The starting design is an antibody Fv that sits against an XRE family transcriptional regulator from Actinomadura, with both VH and VL touching the target. All structures and outcomes here are computed rather than measured, so even a convincing effect on binding remains a prediction.

Target: MPCIFLLKFRRVARMASRITHGPAIKAIRKALGIRQDALAQQVGISKSYLSRIENAVEVPELNATTKRLADRLGVPLDAITYPVPDAALLQESA

Starting design: VH: QVQLVQSGAEVKKPGSSVKVSCKASGGSFRVYPFSWVRQAPGQGLEWMGGINPIFDVINYAQKFQGRVTITADESTSTAYMELSSLRSEDTAVYYCARAGLGSPVLVFWGQGTLVTVSS VL: DIQMTQSPSSLSASVGDRVTITCRASQSIESFLNWYQQKPGKAPKLLIYAASKLQSGVPSRFSGSGSGTDFTLTISSLQPEDFATYYCQQDFDKTRTFGQGTKVEIK

Modelled complex:
């Protein structure tokens, strides 16, 4: 029972994912008075990529850049991420 | 597996409005962006606007700003495009298209809806 | 708004020909450029995304290249099913501008 439960729990945990909440990043950055190009430079991405994230043109999964953004903005990671059900991710296979 | 089924053809008079629906099946609705693209007879593709339902982010092409309204209903897995103040030059096939997760790239397309505007 | 200009507007070619279509953006769009194929009475079909990445299920005779402002779609050996209209589209910014299209006709 414990091993089966651990495997089931690990599968559920690994399939659960979060996406980058670009609109939240934009709102927090603007509230802090941080220029978009300055934030992009500080986290090691192009201004154009940050702009695409902030405007939800791209919606990356949680990644190292998302973590650097949270750190630079001084917010918890959950403030700039959004949970996505694993079933939705599985239906993208093609 | 993913299918986008659009509402049927419509004939409209100038000055009226049309609302075209796009029902998604075979996948989760909320996490995917949708776009509306039209094509007048013998003409090219024209992007009208799109919606990202997870964040309620809506963008319109400048040409259609003020005449187009794009919405989504998660409970019925249906996206909508409403075009008001119709003119004869709005006669076109209207397509809905869906992107993949996290991507702006339009991979899945509906069958198209012919809207004819004539007096 | 970012303007997308395709060249040529139309072309005639024979089966087996190498076909090249170009697309120019009015400003840099980096590599955020897609190519679509459309046959009469049908919805567009995605061929290439991110300038050069082949969509699943698309024959390898299709390829894309370019970055910045100048992009090319190439069909290495034209097949009968490739007679269609081809569109580029930028998805760099909030607007998703299409080129005016290139019609590929049988010679």
């Amino acid at each position: 029972m414990p091993c089966i439960f651990l495997l089931k729990f690990r599968r559920v945990a690994r399939m659960a994912s979060r996406i980058t909440h670009g609109p939240a990043i934009k709102a927090i950055r603007k509230a802090l008075g941080i220029r978009q190009d300055a934030l992009a430079q500080q986290v090691g991405i192009s201004k154009s990529y940050l702009s695409r994230i902030e405007n939800a043109v791209e919606v990356p999964e949680l990644n190292a850049t998302t973590k650097r953004l949270a750190d630079r903005l001084g917010v918890p990671l959950d403030a700039i991420t959004y949970p996505v059900p694993d079933a939705a991710l599985l239906q993208e296979s093609a | 597996q993913v299918q986008l089924v659009q509402s049927g053809a419509e004939v409209k008079k100038p000055g009226s409005s049309v609302k075209v629906s796009c029902k998604a099946s075979g996948g989760s609705f909320r996490v995917y962006p949708f776009s509306w693209v039209r094509q007048a007879p013998g003409q090219g593709l024209e992007w009208m606007g799109g919606i990202n339902p997870i964040f309620d982010v809506i963008n319109y092409a400048q040409k259609f700003q003020g005449r187009v309204t794009i919405t989504a209903d998660e409970s019925t897995s249906t996206a909508y495009m409403e075009l008001s103040s119709l003119r004869s030059e709005d006669t076109a096939v209207y397509y809905c298209a869906r992107a993949g997760l996290g991507s702006p790239v339009l991979v899945f397309w509906g069958q198209g809806t012919l809207v004819t505007v004539s007096s | 708004d970012i303007q997308m200009t395709q060249s040529p507007s139309s072309l005639s070619a024979s089966v087996g020909d190498r076909v090249t279509i170009t697309c120019r953006a009015s400003q840099s769009i980096e590599s955020f450029l897609n190519w679509y194929q459309q046959k009469p009475g049908k919805a567009p079909k995605l061929l290439i995304y991110a300038a050069s990445k082949l969509q699943s299920g698309v024959p390898s005779r299709f390829s894309g290249s370019g970055s910045g402002t100048d992009f090319t779609l190439t069909i290495s050996s034209l097949q009968p099913e490739d007679f269609a209209t081809y569109y580029c589209q930028q998805d760099f910014d909030k607007t998703r501008t299409f080129g005016q299209g290139t019609k590929v006709e049988i010679k």

Numbering is sequential along each chain, without an antibody scheme. VH CDR-H1 lies against target Tyr82 and Ala88, CDR-H2 covers a largely nonpolar patch around Pro23 and Tyr82, and CDR-H3 reaches Val57, Val59, Leu89 and Glu92. VL gathers around target Ser48, Arg52 and Asn55. Each trial alters the best design so far, called the incumbent, and is compared with it. Substitutions carry forward only when they produce a new incumbent.

Problem: VH Phe55 rests against target His21, Pro23, Ala56, Val59 and Tyr82. What follows from changing phenylalanine 55 to lysine?

Solution: The design ranks far worse, and the incumbent stays. No reliable placement emerges, but a charged side chain probably suits this nonpolar patch poorly.

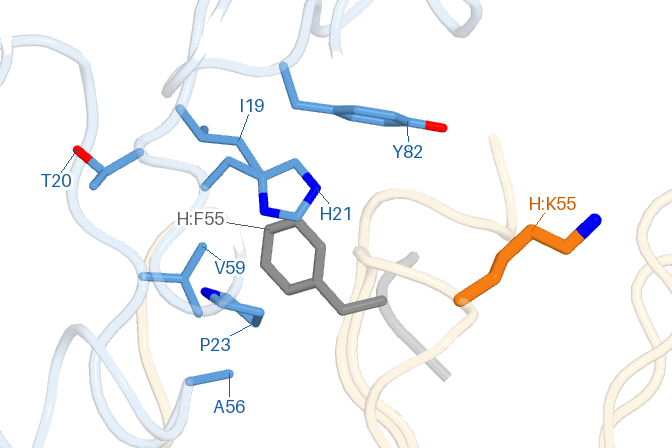
VH phenylalanine 55 (gray) to lysine (orange), with target residues including His21, Pro23 and Tyr82 in blue. The close-ups each come from a single predicted structure, whose polar contacts are dashed; the text goes by what most predictions agree on, which may be fewer bonds.

Problem: VH Arg30 hydrogen-bonds to target Tyr82, and VL Phe32 in CDR-L1 lies against target Arg52. How does VH arginine 30 to glutamine fare alongside VL phenylalanine 32 to methionine?

Solution: Computed binding goes down. Methionine still meets Arg52, but glutamine finds no lasting partner. VH Tyr32 also loses its hydrogen bond to the target Ala88 backbone, while VH Pro104 gains contact with target Glu58. The lost bonds may matter, though neither substitution is tested alone.

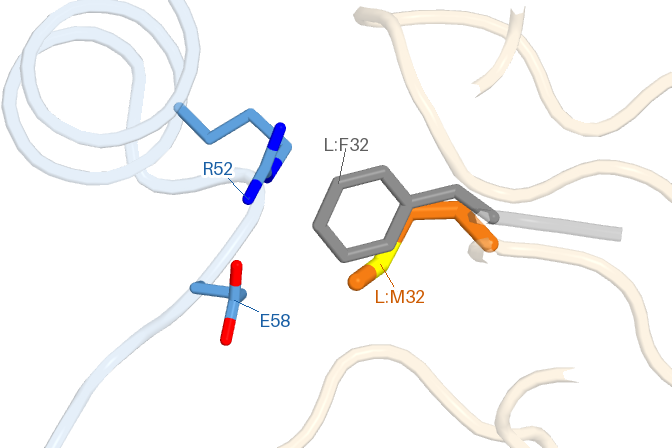
VL phenylalanine 32 to methionine, with target Arg52 and Glu58.

Problem: VH Ser28 touches target Ala88, and VH Pro104 touches target Val57. What if a trial changes serine 28 to asparagine and proline 104 to lysine?

Solution: The modelled interaction gets much weaker, leaving no trustworthy structure to inspect. Removing proline might loosen CDR-H3, but either substitution could be responsible.

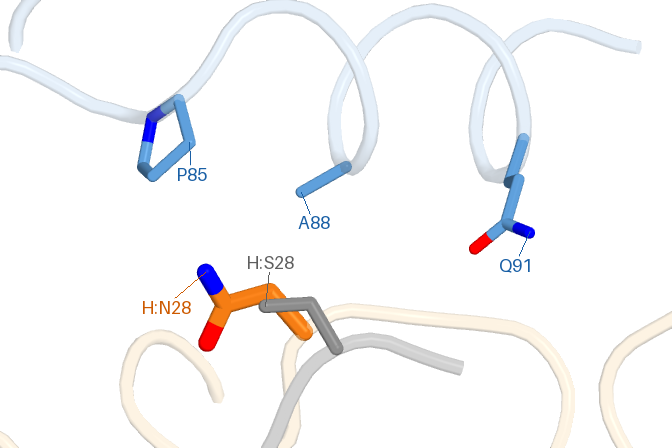
VH serine 28 to asparagine, with target Pro85, Ala88 and Gln91.

Problem: VH Ile54 in CDR-H2 leans on target Tyr82. What is the effect of isoleucine 54 to tyrosine?

Solution: Computed binding drops sharply. The arrangement of the complex becomes uncertain, so it is only an inference that the ring is too bulky here.

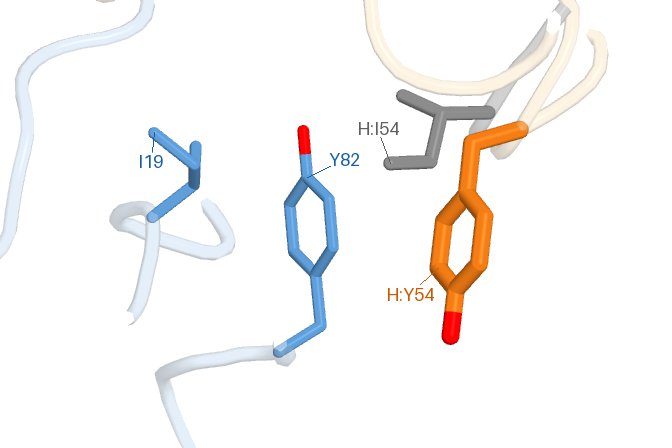
VH isoleucine 54 to tyrosine, with target Ile19 and Tyr82.

Problem: VH Leu101 in CDR-H3 contacts target Leu89 and Glu92, and its backbone hydrogen-bonds to Glu92. How does leucine 101 to phenylalanine compare?

Solution: It ranks better and becomes the incumbent. The ring trades those contacts for one with target Ile19, and the VH Tyr32 bond to target Ala88 disappears. Reaching the hydrophobic isoleucine plausibly outweighs these losses.

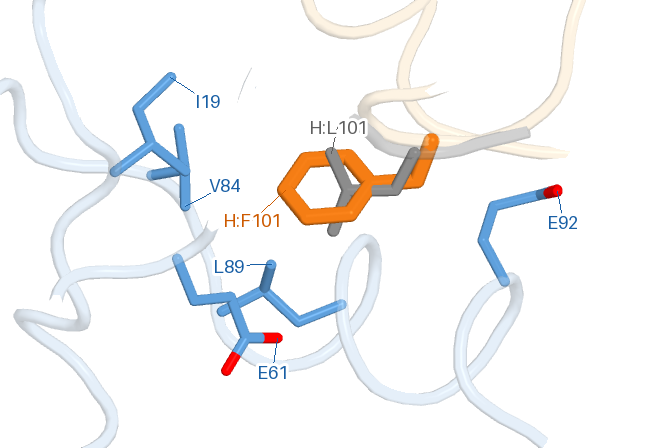
VH leucine 101 to phenylalanine, with target Ile19, Leu89 and Glu92.

Problem: VH Gly26 in CDR-H1 has no regular partner, while VH Phe55 now touches target Ile19 as well as its original patch. What comes of glycine 26 to lysine with phenylalanine 55 to isoleucine?

Solution: The modelled interaction gets weaker. Lysine makes no consistent contact, and isoleucine keeps target Ile19, His21, Pro23 and Val59 but loses Ala56 and Tyr82. Elsewhere, VH Val57 meets target Ala56, VH Asn59 bonds to the target Asn55 backbone, and VL Lys94 is no longer near the like charge of target Lys26. Reduced coverage at position 55 may outweigh these gains, although the trial does not isolate it.

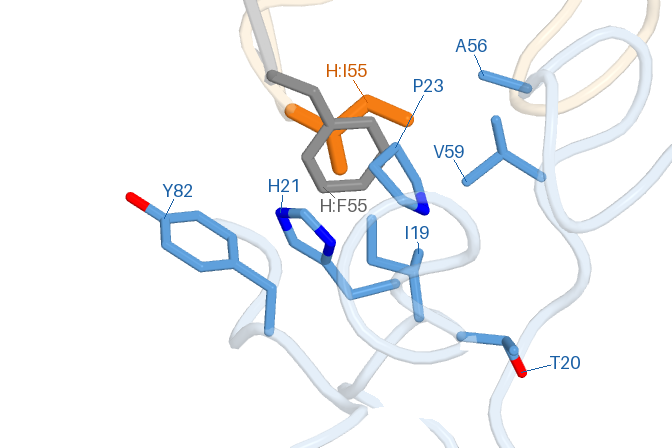
VH phenylalanine 55 to isoleucine, with target Ile19, His21, Pro23 and Tyr82.

Problem: VH Phe101 sits against target Ile19. What does phenylalanine 101 to tryptophan do?

Solution: Computed binding goes down, so phenylalanine stays. Tryptophan retains Ile19, adds target Val84 and makes a backbone hydrogen bond to target Ser93. These contacts do not explain the decline, though the larger ring may fit awkwardly.

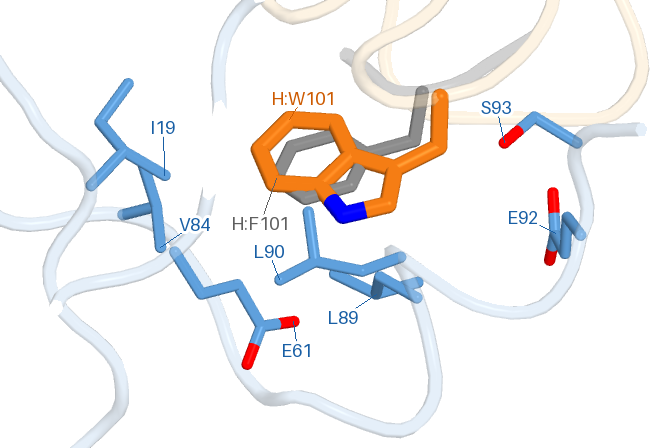
VH phenylalanine 101 to tryptophan, with target Ile19, Val84 and Ser93.

Problem: In the incumbent, VH Ile54 touches target Ile19 and Tyr82. Where does isoleucine 54 to phenylalanine rank?

Solution: It ranks worse. The ring keeps both partners and reaches target Val84, but neighbouring VH Phe55 loses Tyr82. Together with the tyrosine result, this suggests that an aromatic residue at 54 crowds its neighbour.

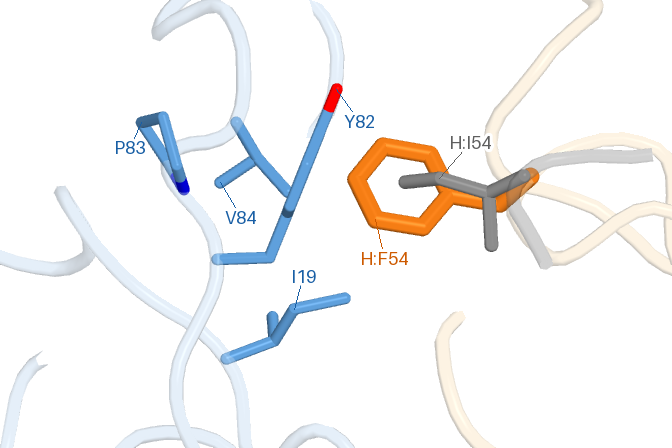
VH isoleucine 54 to phenylalanine, with target Ile19, Tyr82 and Val84.

Problem: VH Phe55 spans target Ile19, His21, Pro23, Ala56, Val59 and Tyr82. How does the design respond to phenylalanine 55 to histidine?

Solution: The modelled interaction becomes far weaker. Histidine holds only His21 and Pro23, and new contacts from VH Val57 to target Ala56 and VH Phe101 to target Glu61 do not compensate. A smaller, more polar ring probably covers the patch poorly.

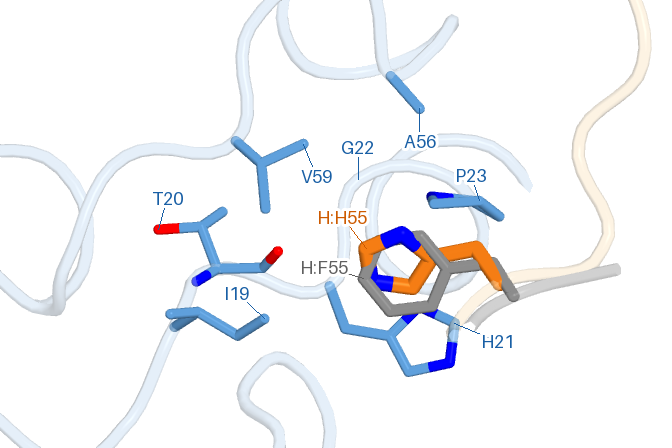
VH phenylalanine 55 to histidine, with target Ile19, His21, Pro23 and Val59.

Problem: VH Ser28 now just grazes target Pro85, while VH Ile54 contacts target Ile19 and Tyr82. What results from serine 28 to valine together with isoleucine 54 to valine?

Solution: Computed binding goes up, and both substitutions enter the incumbent. Val28 nestles against target Pro85, Ala87 and Ala88, while Val54 keeps isoleucine's partners. VH Tyr32 regains its bond to target Ala88, and VH Phe108 meets target Ala94. Added nonpolar contact at 28 is a plausible cause, but the credit belongs to the pair.

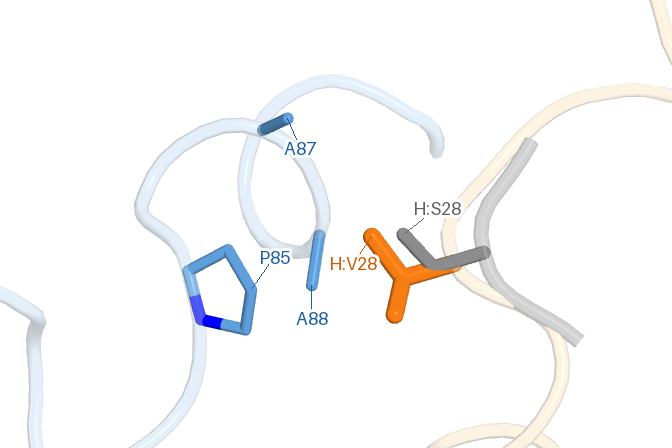
VH serine 28 to valine, with target Pro85, Ala87 and Ala88.

Problem: VH Phe55 still covers its patch, and VH Phe108 in CDR-H3 touches target Ala94. What happens with phenylalanine 55 to tyrosine plus phenylalanine 108 to leucine?

Solution: This pair ranks far worse. Tyrosine hydrogen-bonds to the target Thr20 backbone but gives up Ile19 and Tyr82. Leucine has no stable contact, and VH Val31 loses target Ala88. The hydroxyl may pull the ring out of position, though the loss at 108 could also contribute.

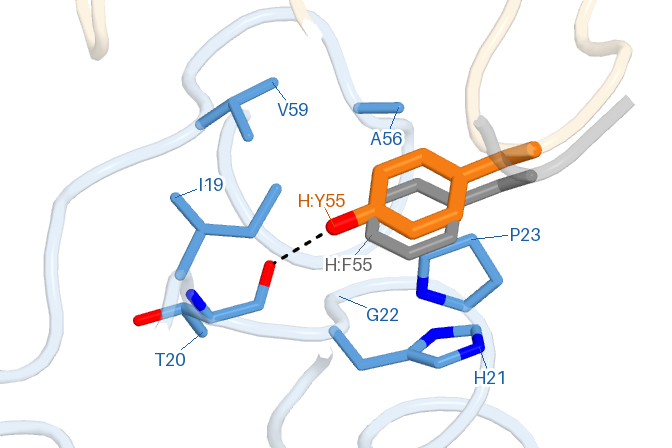
VH phenylalanine 55 to tyrosine, with target Thr20, His21 and Pro23.

Problem: VH Asn52 in CDR-H2 brushes target Ala56 and Val59. What does asparagine 52 to leucine bring?

Solution: The modelled interaction gets stronger, and leucine is carried forward. It too only brushes those residues, while VH Val28, Val31 and Phe55 lose target Ala87, Ala88 and Ala56, respectively. The contacts leave the gain unexplained, although leucine may suit the nonpolar surroundings better than an amide does.

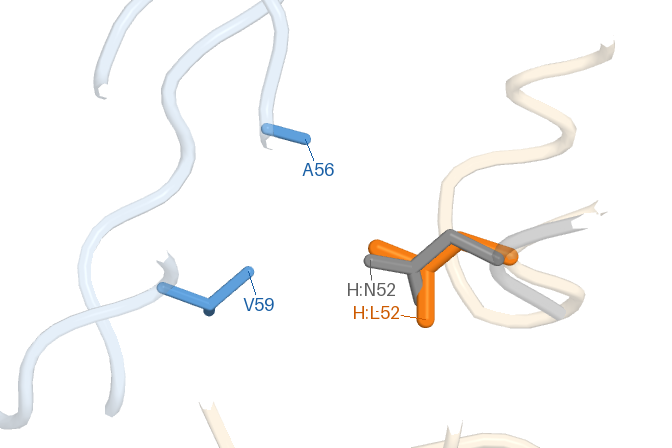
VH asparagine 52 to leucine, with target Ala56 and Val59.

Problem: VH Ser103 in CDR-H3 makes glancing contact with target Val57. How does serine 103 to asparagine fare?

Solution: Computed binding is about unchanged, and the incumbent keeps serine. Asparagine touches Val57 just as lightly, suggesting that neither polar side chain contributes much.

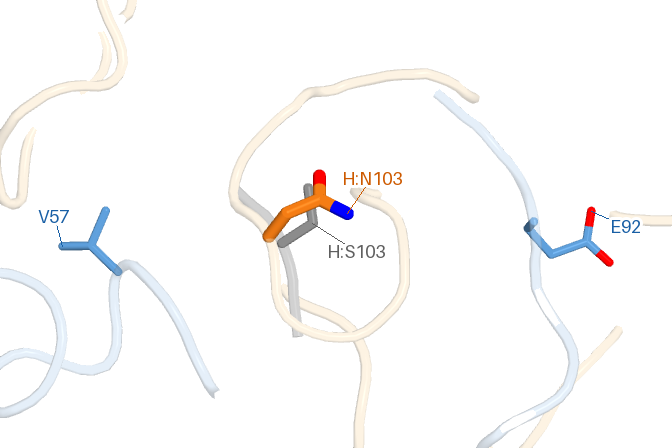
VH serine 103 to asparagine, with target Val57 and Glu92.

Problem: VH Phe55 now rests on target Ile19, His21, Pro23 and Tyr82. What follows from phenylalanine 55 to valine?

Solution: The design ranks worse. Valine reaches only His21 and Pro23, although VH Val54 picks up target Ile19. Nonpolar character alone seems insufficient without the ring's reach.

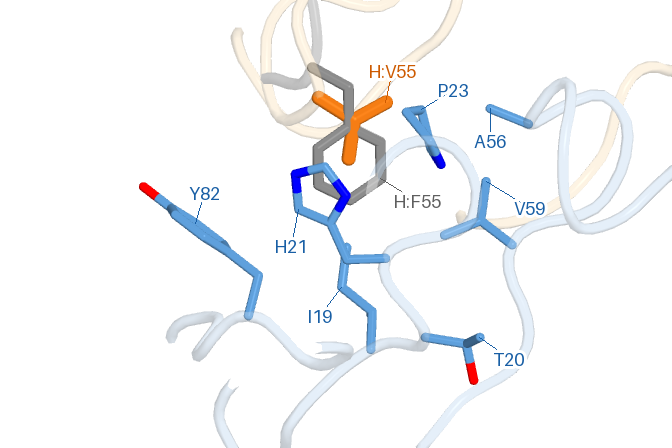
VH phenylalanine 55 to valine, with target Ile19, His21, Pro23 and Tyr82.

Problem: VH Val28 contacts target Pro85 and Ala88, and the backbone of VL Asp91 in CDR-L3 hydrogen-bonds to target Arg52. What is the effect of VH valine 28 to glycine with VL aspartate 91 to lysine?

Solution: Computed binding falls steeply, and no dependable complex is predicted. Glycine removes a nonpolar side chain and lysine may repel Arg52, but their effects cannot be separated.

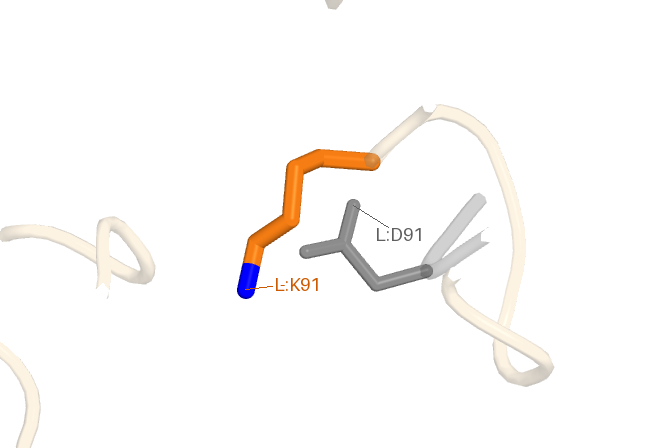
VL aspartate 91 to lysine, with no target residue near enough to be drawn.

The best design overall carries four VH substitutions: serine 28 to valine, asparagine 52 to leucine, isoleucine 54 to valine and leucine 101 to phenylalanine. It ranks far better than the start, and its interface is predicted with confidence.

Final design: VH: QVQLVQSGAEVKKPGSSVKVSCKASGGVFRVYPFSWVRQAPGQGLEWMGGILPVFDVINYAQKFQGRVTITADESTSTAYMELSSLRSEDTAVYYCARAGFGSPVLVFWGQGTLVTVSS VL: DIQMTQSPSSLSASVGDRVTITCRASQSIESFLNWYQQKPGKAPKLLIYAASKLQSGVPSRFSGSGSGTDFTLTISSLQPEDFATYYCQQDFDKTRTFGQGTKVEIK

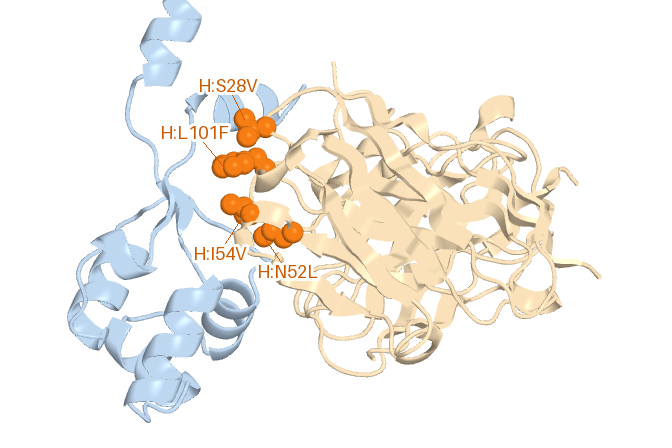
The whole final complex, with the target in pale blue, the binder in pale orange and the substituted side chains as orange spheres.

For this target, the predictions favor nonpolar side chains of well-matched size. The clearest preference is phenylalanine at VH 55, against target Ile19, His21, Pro23 and Tyr82. Nearby, they favor a compact branched residue at VH 54 and leucine at VH 52. Phenylalanine at VH 101 outranks both leucine and tryptophan, and ends up against target Ile19, Ala88 and Leu89. Valine at VH 28 fits target Pro85 and Ala88, though its support comes only from paired substitutions.

The favored interface also keeps hydrogen bonds from VH Tyr32 and Gly102 to the backbone of target Ala88 and Val59, with VH Pro104 on target Val57 and VH Phe108 on target Ala94. VL Glu30, Phe32, Asp91 and Phe92 hold the target's Ser48 and Arg52 region. The predictions argue against smaller, polar or charged residues at VH 55 and aromatic rings at VH 54, and less certainly against lysine at VH 104 or VL 91.